Researcher: The target is the anti-sigma-B factor antagonist from Actinomadura rubteroloni: MMLTMAAPATDPDPRLDTTMRVAPGDGETMHLAVHGELDLATWAAFRDLLVSVADLWPRVVIDASGLTFCDARGLAALVAGAVRAERRGGRITLAHLRPNVAKVLRLAGLDRRFGLLAQGLRP

The starting binder is a nanobody, numbered sequentially: EVQLVESGGGLVQAGGSLRLSCAASGSIFSIAMMGWYRQAPGKQRVVVASIENDDTIYYSNSVKGRFTISRDNAKNTVYLQMNSLKPEDTAVYYCWLITSNFKAYWGQGTQVTVSS

Modelled complex:
Amino acid sequence: MMLTMAAPATDPDPRLDTTMRVAPGDGETMHLAVHGELDLATWAAFRDLLVSVADLWPRVVIDASGLTFCDARGLAALVAGAVRAERRGGRITLAHLRPNVAKVLRLAGLDRRFGLLAQGLRP
Amino acid sequence: EVQLVESGGGLVQAGGSLRLSCAASGSIFSIAMMGWYRQAPGKQRVVVASIENDDTIYYSNSVKGRFTISRDNAKNTVYLQMNSLKPEDTAVYYCWLITSNFKAYWGQGTQVTVSS
């Protein structure tokens, strides 16, 4: 009955899953864990979530250990979030990037923006 | 799709109490987190309190010990009990929720004014 009621036709079949937890400490850091692929199918919804999270928490750490793919649209989503965070004096950082995704960020010149050097990840 | 309705705001003297309620309705995917933020005129949004689906609770330092967040999962409702109110608590308080499929929803806001 209710199981046959599909989500609105505009909801994508997600190939990206997220979880959120306020980090221990001063409560001003949101830990956002991401699993899946950040691409044409998933980037817009992730961008919107990330911008909303950046509006609420001054520091956002994206745990990218589960992020298996990121293309140019995925980078655009990350940049949109970072720009929003910077406007309020906050920041977004990426942690535990897989080598293939870290390489994409380095080639785009984004490694310093997301704090990869502070984590011991090479540019 | 999802609507959030806040209630319980108003004018109160310093030291007083208010209880905010926020009911969620509509096509709700699994809820990952609910909470409250506030925004005073000309100021940035500040998360006041949040509660995760595993009942992990956060409070901002400015309200810890004075405010209590709770929820009723059967009614998809989150509450904020605000005690020992101060003039600096004056703001519009917004309920929010975030679903596990990464959708975020915001209420219309309810004004809380604390006079000295």

How does it sit?

Modeller: All structures and binding effects here are computed, with no experiment behind them. The binder's Trp96, Val47, Tyr37 and Trp106 gather around the target's helical Leu56, with the first two also reaching target Trp57. Binder Met33 and Ile98 rest on the target's strand residue Met20, while CDR2's Glu52 and Asp54 form salt bridges with target Arg21. Framework Gln44 and Arg45 hold target Arg88. Each mutant is built on the template, meaning the best design so far.

Researcher: Take S30R+Y58N. In CDR1, Ser30 has no steady contact; in CDR2, Tyr58 lies against target Val22 and Gly27, hydrogen-bonding to the latter's backbone. Does this mutant bind less well?

Modeller: No, it is predicted to bind better and becomes the template. Arg30 finds no steady partner, and Asn58 keeps only Val22. The binder shifts, bringing its Met33, Asn61 and Lys64 to target Val22, Asp26 and Gly25, respectively. Losing the bulky ring may permit that reseating.

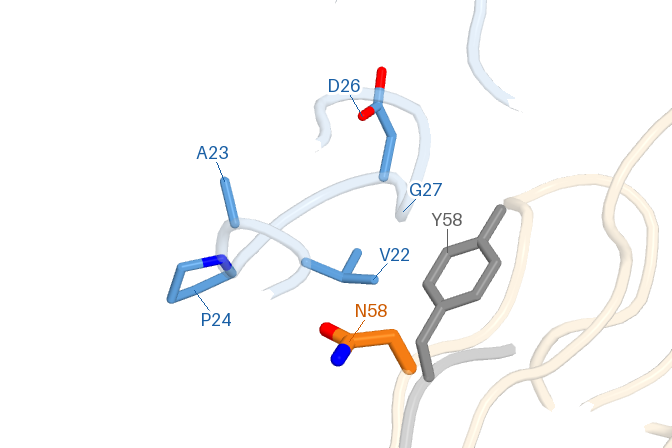
Y58N near target Val22, Asp26 and Gly27, with the old side chain gray, the new orange and target residues blue. The close-ups each come from a single predicted structure, whose polar contacts are dashed; the text goes by what most predictions agree on, which may be fewer bonds.

Researcher: Does A32L+F102M leave affinity intact? Ala32 grazes target Met20, and CDR3's Phe102 now contacts target Asp13, Leu16, Asp17, Thr18 and Leu49.

Modeller: Predicted affinity actually increases, so both mutations carry forward. The pose moves, leaving Leu32 without steady contact and Met102 against target Thr18, Ala45 and Leu49. Flexible methionine may fit better between strand and helix.

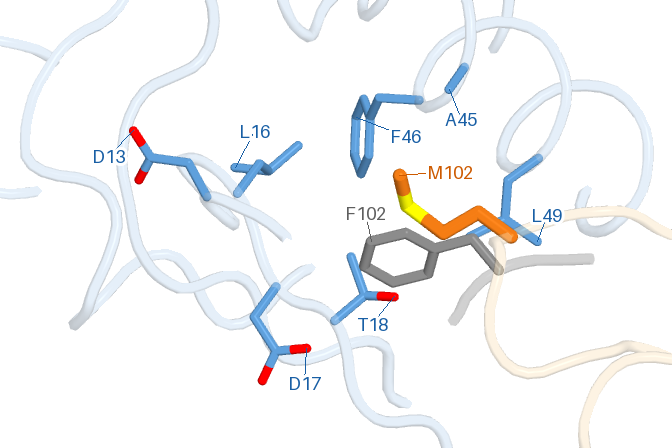
F102M among target Leu16, Thr18, Ala45 and Leu49.

Researcher: Glu52 pairs with target Arg21 and hydrogen-bonds to the Val22 backbone; CDR3's Ala104 skims target Ser52. Is the binder worse after E52D+A104I?

Modeller: No, it is predicted to bind about the same, and the template stays. In an altered pose, the shorter Asp52 keeps the salt bridge but loses the hydrogen bond, while Ile104 reaches target Leu49. These effects may cancel.

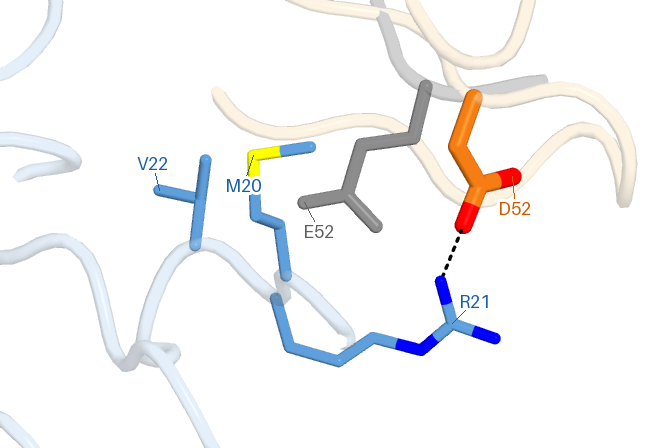
E52D beside target Met20, Arg21 and Val22.

Researcher: The binder's Asp55 in CDR2 and Ser100 in CDR3 have no steady partners. Does D55G+S100N bind less well?

Modeller: No, just as well by prediction, so we keep the template. Neither replacement engages the target, which probably explains the tolerance, although binder Arg45 gains contact with target Asp55.

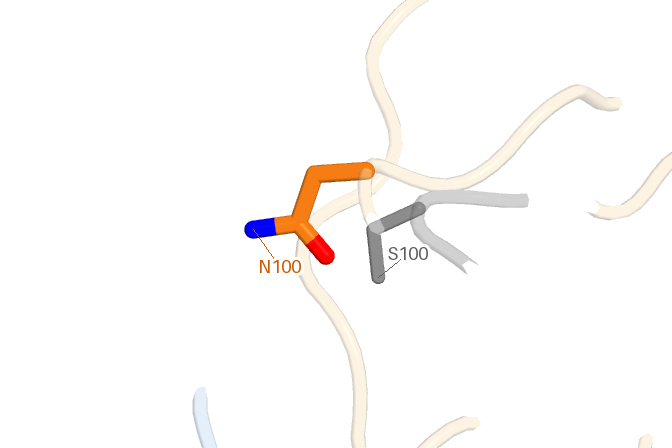
S100N, with no target residue close enough to draw.

Researcher: Does Y59H+M102F preserve affinity? CDR2's Tyr59 brushes the target's Gly25–Gly27 loop, and Met102 meets target Thr18, Ala45 and Leu49.

Modeller: No, computed affinity drops. The binder repositions, His59 still brushes the loop, and Phe102 retains only Leu49. That supports methionine here, though His59 may contribute.

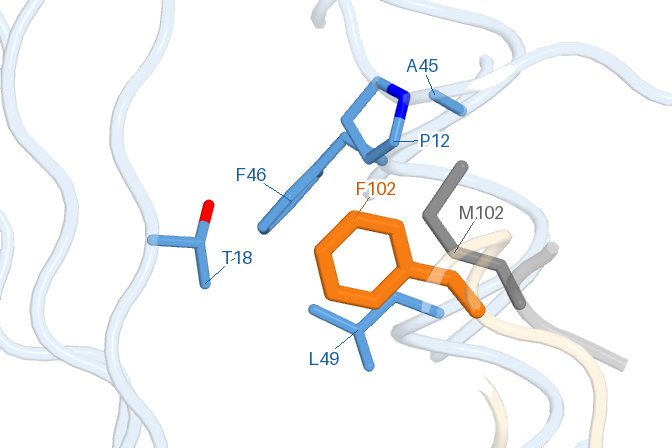
M102F near target Thr18, Ala45 and Leu49.

Researcher: CDR3's Trp96 lies on target Leu56 and Trp57, and Ala104 just reaches target Ser52. Does W96V+A104Q make a worse binder?

Modeller: Yes, far worse in the prediction, with no reliable placement on the target. Valine probably cannot fill the indole ring's space, though Gln104 could also interfere.

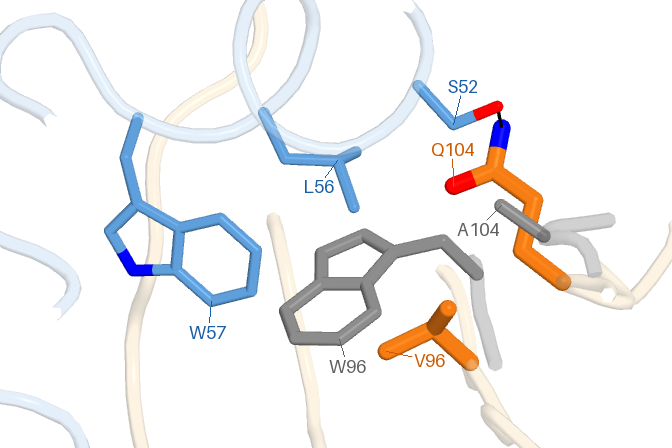
W96V and A104Q with target Ser52, Leu56 and Trp57.

Researcher: Does Y59N+I98V bind less well than the template? Tyr59 skims that target loop, and CDR3's Ile98 rests on target Met20.

Modeller: No, modelled binding is similar, and the template stands. Asn59 leaves the loop, and binder Met33 loses target Val22. Val98 contacts target Met20 and Leu49, so a smaller branched hydrophobe seems adequate.

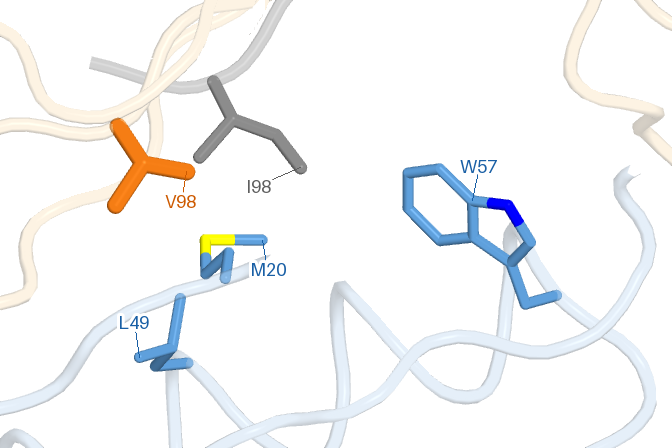
I98V near target Met20, Leu49 and Trp57.

Researcher: Glu52 holds target Arg21 and the Val22 backbone, while Asn58 leans on Val22. Does affinity survive E52Y+N58I?

Modeller: No, predicted affinity falls sharply. Tyr52 keeps the hydrogen bond and lies against both residues, and Ile58 still meets Val22. But the salt bridge goes, the pose changes, and binder Met33 loses Val22. The missing negative charge is a likely cause.

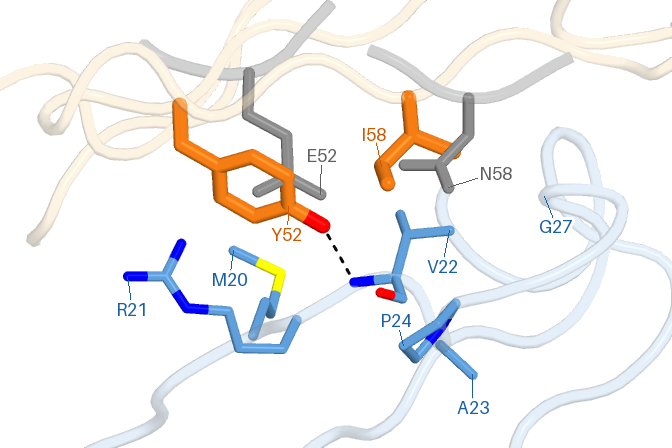
E52Y and N58I along target Arg21, Val22 and Pro24.

Researcher: Is the binder worse with Y59R+I98K, replacing the tyrosine by the target's Gly25–Gly27 loop and the isoleucine on its Met20?

Modeller: Yes, it is expected to bind worse. In a shifted pose, Arg59 grazes target Asp26, Lys98 contacts target Met20 and Leu49, and binder Phe29 reaches target Ala9. Placing a charge among hydrophobic side chains is probably costly.

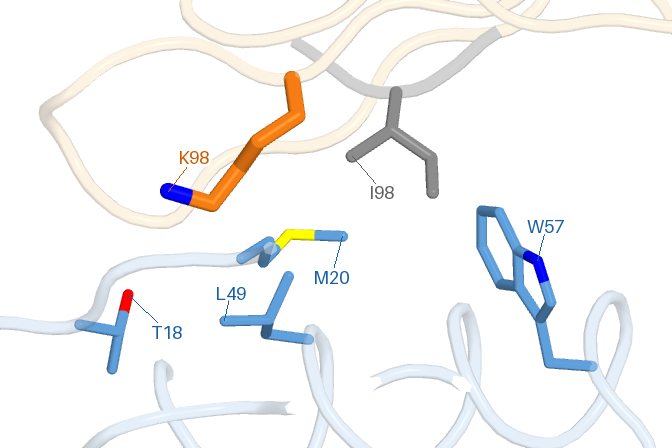
I98K near target Thr18, Met20, Leu49 and Trp57.

Researcher: Asn58 sits on target Val22, and Ile98 on target Met20. Does N58M+I98W bind less well?

Modeller: Yes, less well by prediction. Met58 adds target Pro24, Trp98 adds target Val53 and Trp57, and binder Phe29 meets target Thr10. The extra contacts don't explain the decline, though tryptophan may crowd this site.

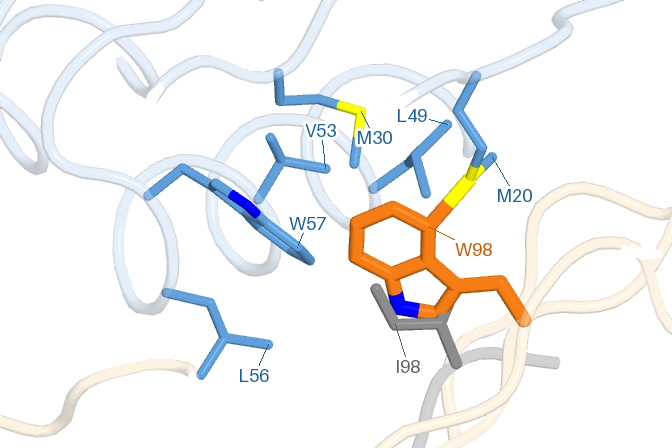
I98W among target Met20, Leu49, Val53 and Trp57.

Researcher: Leu32 has no steady contact, and Tyr59 only skirts the target's Gly25–Gly27 loop. Does L32F+Y59R leave affinity intact?

Modeller: No, modelled affinity drops, even though Phe32 reaches target Met20. Arg59 lightly touches target Asp26 and Gly27. Both mutants carrying Y59R fare worse, making it suspect, but the contacts offer no clear reason.

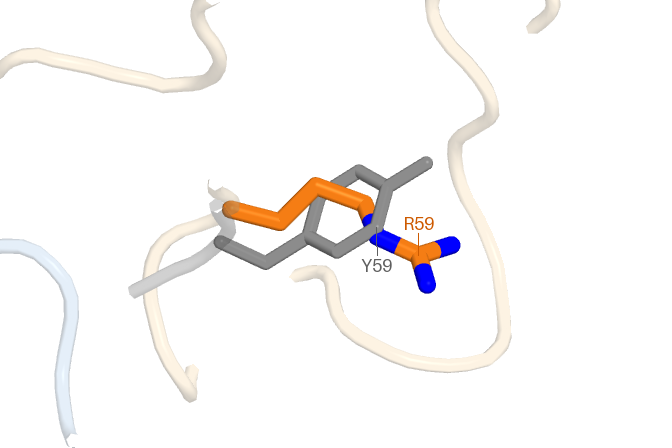
Y59R, with no target residue within drawing range.

Researcher: L32G+S50R replaces that unengaged leucine and a CDR2 serine grazing target Val22. Is this a worse binder?

Modeller: Yes, it is predicted to be much worse, and no dependable pose emerges. Arginine may be too large for serine's space, or glycine may loosen CDR1.

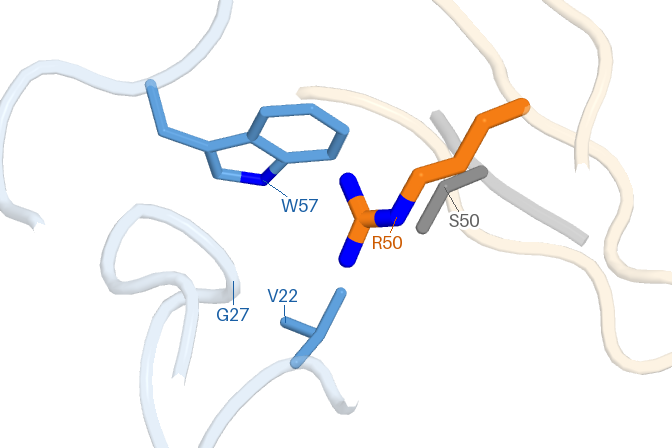
S50R near target Val22, Gly27 and Trp57.

Researcher: Met33 contacts target Met20, Val22, Met30 and Trp57, while CDR2's Asn53 has no steady partner. Does M33I+N53D bind less well?

Modeller: No, it is predicted to bind far better and becomes the template. Ile33 keeps Met20 and Trp57, and Asp53 forms a salt bridge with target Arg21. The binder resettles, and its Ile98 gains target Leu49. The added charge pairing plausibly helps, but so might the more compact isoleucine.

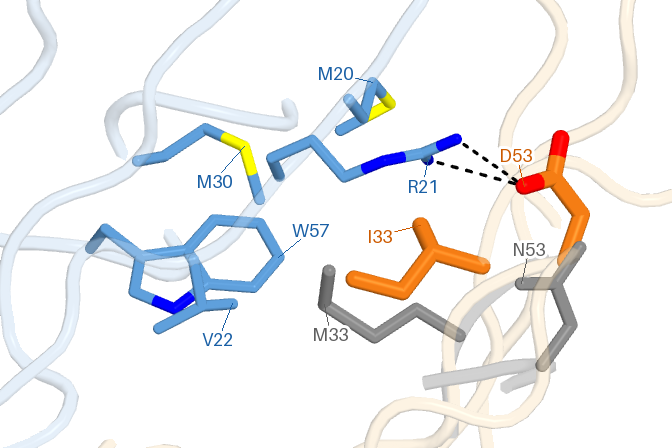
M33I and N53D with target Met20, Arg21, Val22, Met30 and Trp57.

Researcher: Does S27H+I98K preserve affinity? CDR1's Ser27 makes no steady contact, and Ile98 now spans target Met20 and Leu49.

Modeller: No, computed affinity drops steeply, and the placement becomes uncertain. Lys98 again accompanies a loss, suggesting that this hydrophobic patch disfavors charge, though His27 is not cleared.

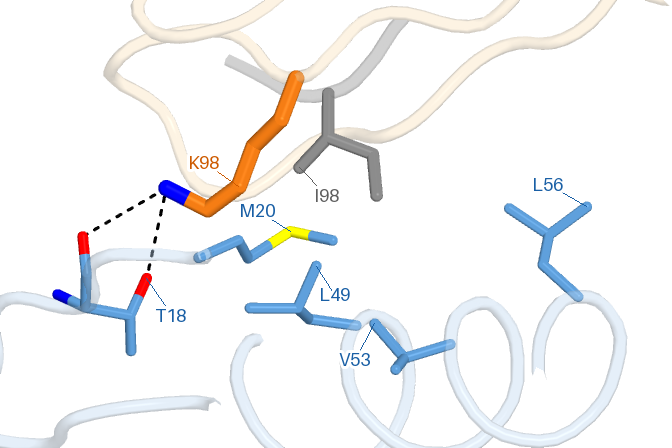
I98K near target Met20, Leu49, Val53 and Leu56.

Researcher: In CDR1, neither Gly26 nor Ser27 engages the target steadily. Is the binder worse after G26T+S27N?

Modeller: No, predicted binding is about the same, and the template stays. Thr26 remains free and Asn27 merely brushes target Ala7, so this stretch seems peripheral.

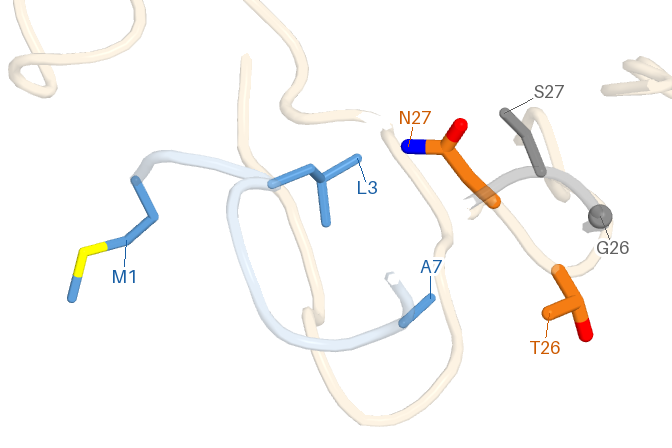
G26T and S27N near target Met1, Leu3 and Ala7.

Researcher: CDR1's Met34 has no steady contact, while Trp96 covers target Leu56 and Trp57. Does M34L+W96Q bind less well?

Modeller: Yes, far less well in the prediction. Gln96 hardly reaches Leu56, and binder Val47 and Trp106 lose target Leu56 and Ser52, respectively. Binder Leu34, Arg30 and Tyr37 gain target Leu3, Asp17 and Trp57, respectively, without compensating. The large aromatic ring probably holds this hydrophobic cluster together.

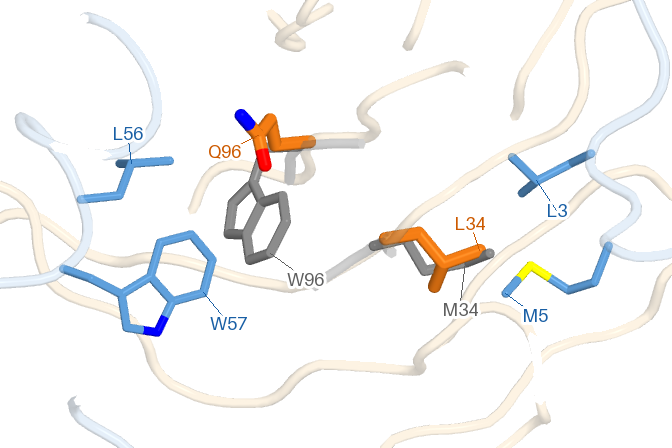
M34L and W96Q with target Leu3, Met5, Leu56 and Trp57.

Researcher: Glu52 and Asp53 both pair with target Arg21, and Glu52 also holds the Val22 backbone. Does E52I+D53Y leave affinity intact?

Modeller: No, predicted affinity falls greatly, with no trustworthy pose. Neither replacement can form a salt bridge, which likely undermines the hold on Arg21.

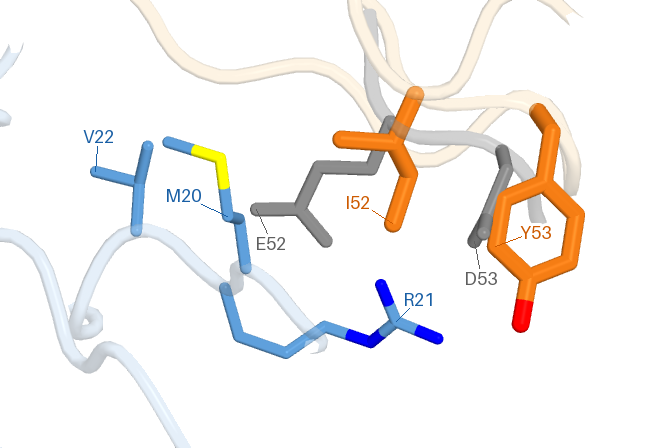
E52I and D53Y, overlaid on the template's pose, beside target Met20, Arg21 and Val22.

Researcher: Which design is best overall?

Modeller: The one carrying S30R+A32L+M33I+N53D+Y58N+F102M: EVQLVESGGGLVQAGGSLRLSCAASGSIFRILIMGWYRQAPGKQRVVVASIEDDDTINYSNSVKGRFTISRDNAKNTVYLQMNSLKPEDTAVYYCWLITSNMKAYWGQGTQVTVSS

It is predicted to bind far better than the starting design. In its confidently modelled interface, binder Arg30 also pairs with target Asp11, and Leu32 rests on target Met20.

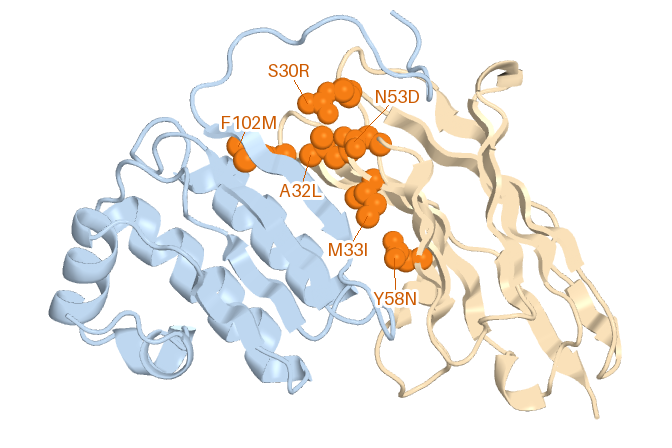
The final complex, target pale blue and binder pale orange, with side chains that differ from the start as orange spheres.

Researcher: What does this target want from a binder?

Modeller: The predictions favor a hydrophobic core flanked by acidic side chains. For target Leu56 and Trp57, keep the large aromatic Trp96 and its framework neighbors. For target Arg21, supply carboxylates at binder positions 52, 53 and 54. Around target Met20 and Leu49, use branched hydrophobes at 33 and 98 and flexible methionine at 102. Asparagine suits 58, while binder positions 26, 27, 55 and 100 appear tolerant.

Mutations always came in pairs, so individual blame is inferred. With that caution, the predictions argue against shrinking 96, removing the charge at 52, placing lysine or tryptophan at 98, and introducing arginine at 50 or 59.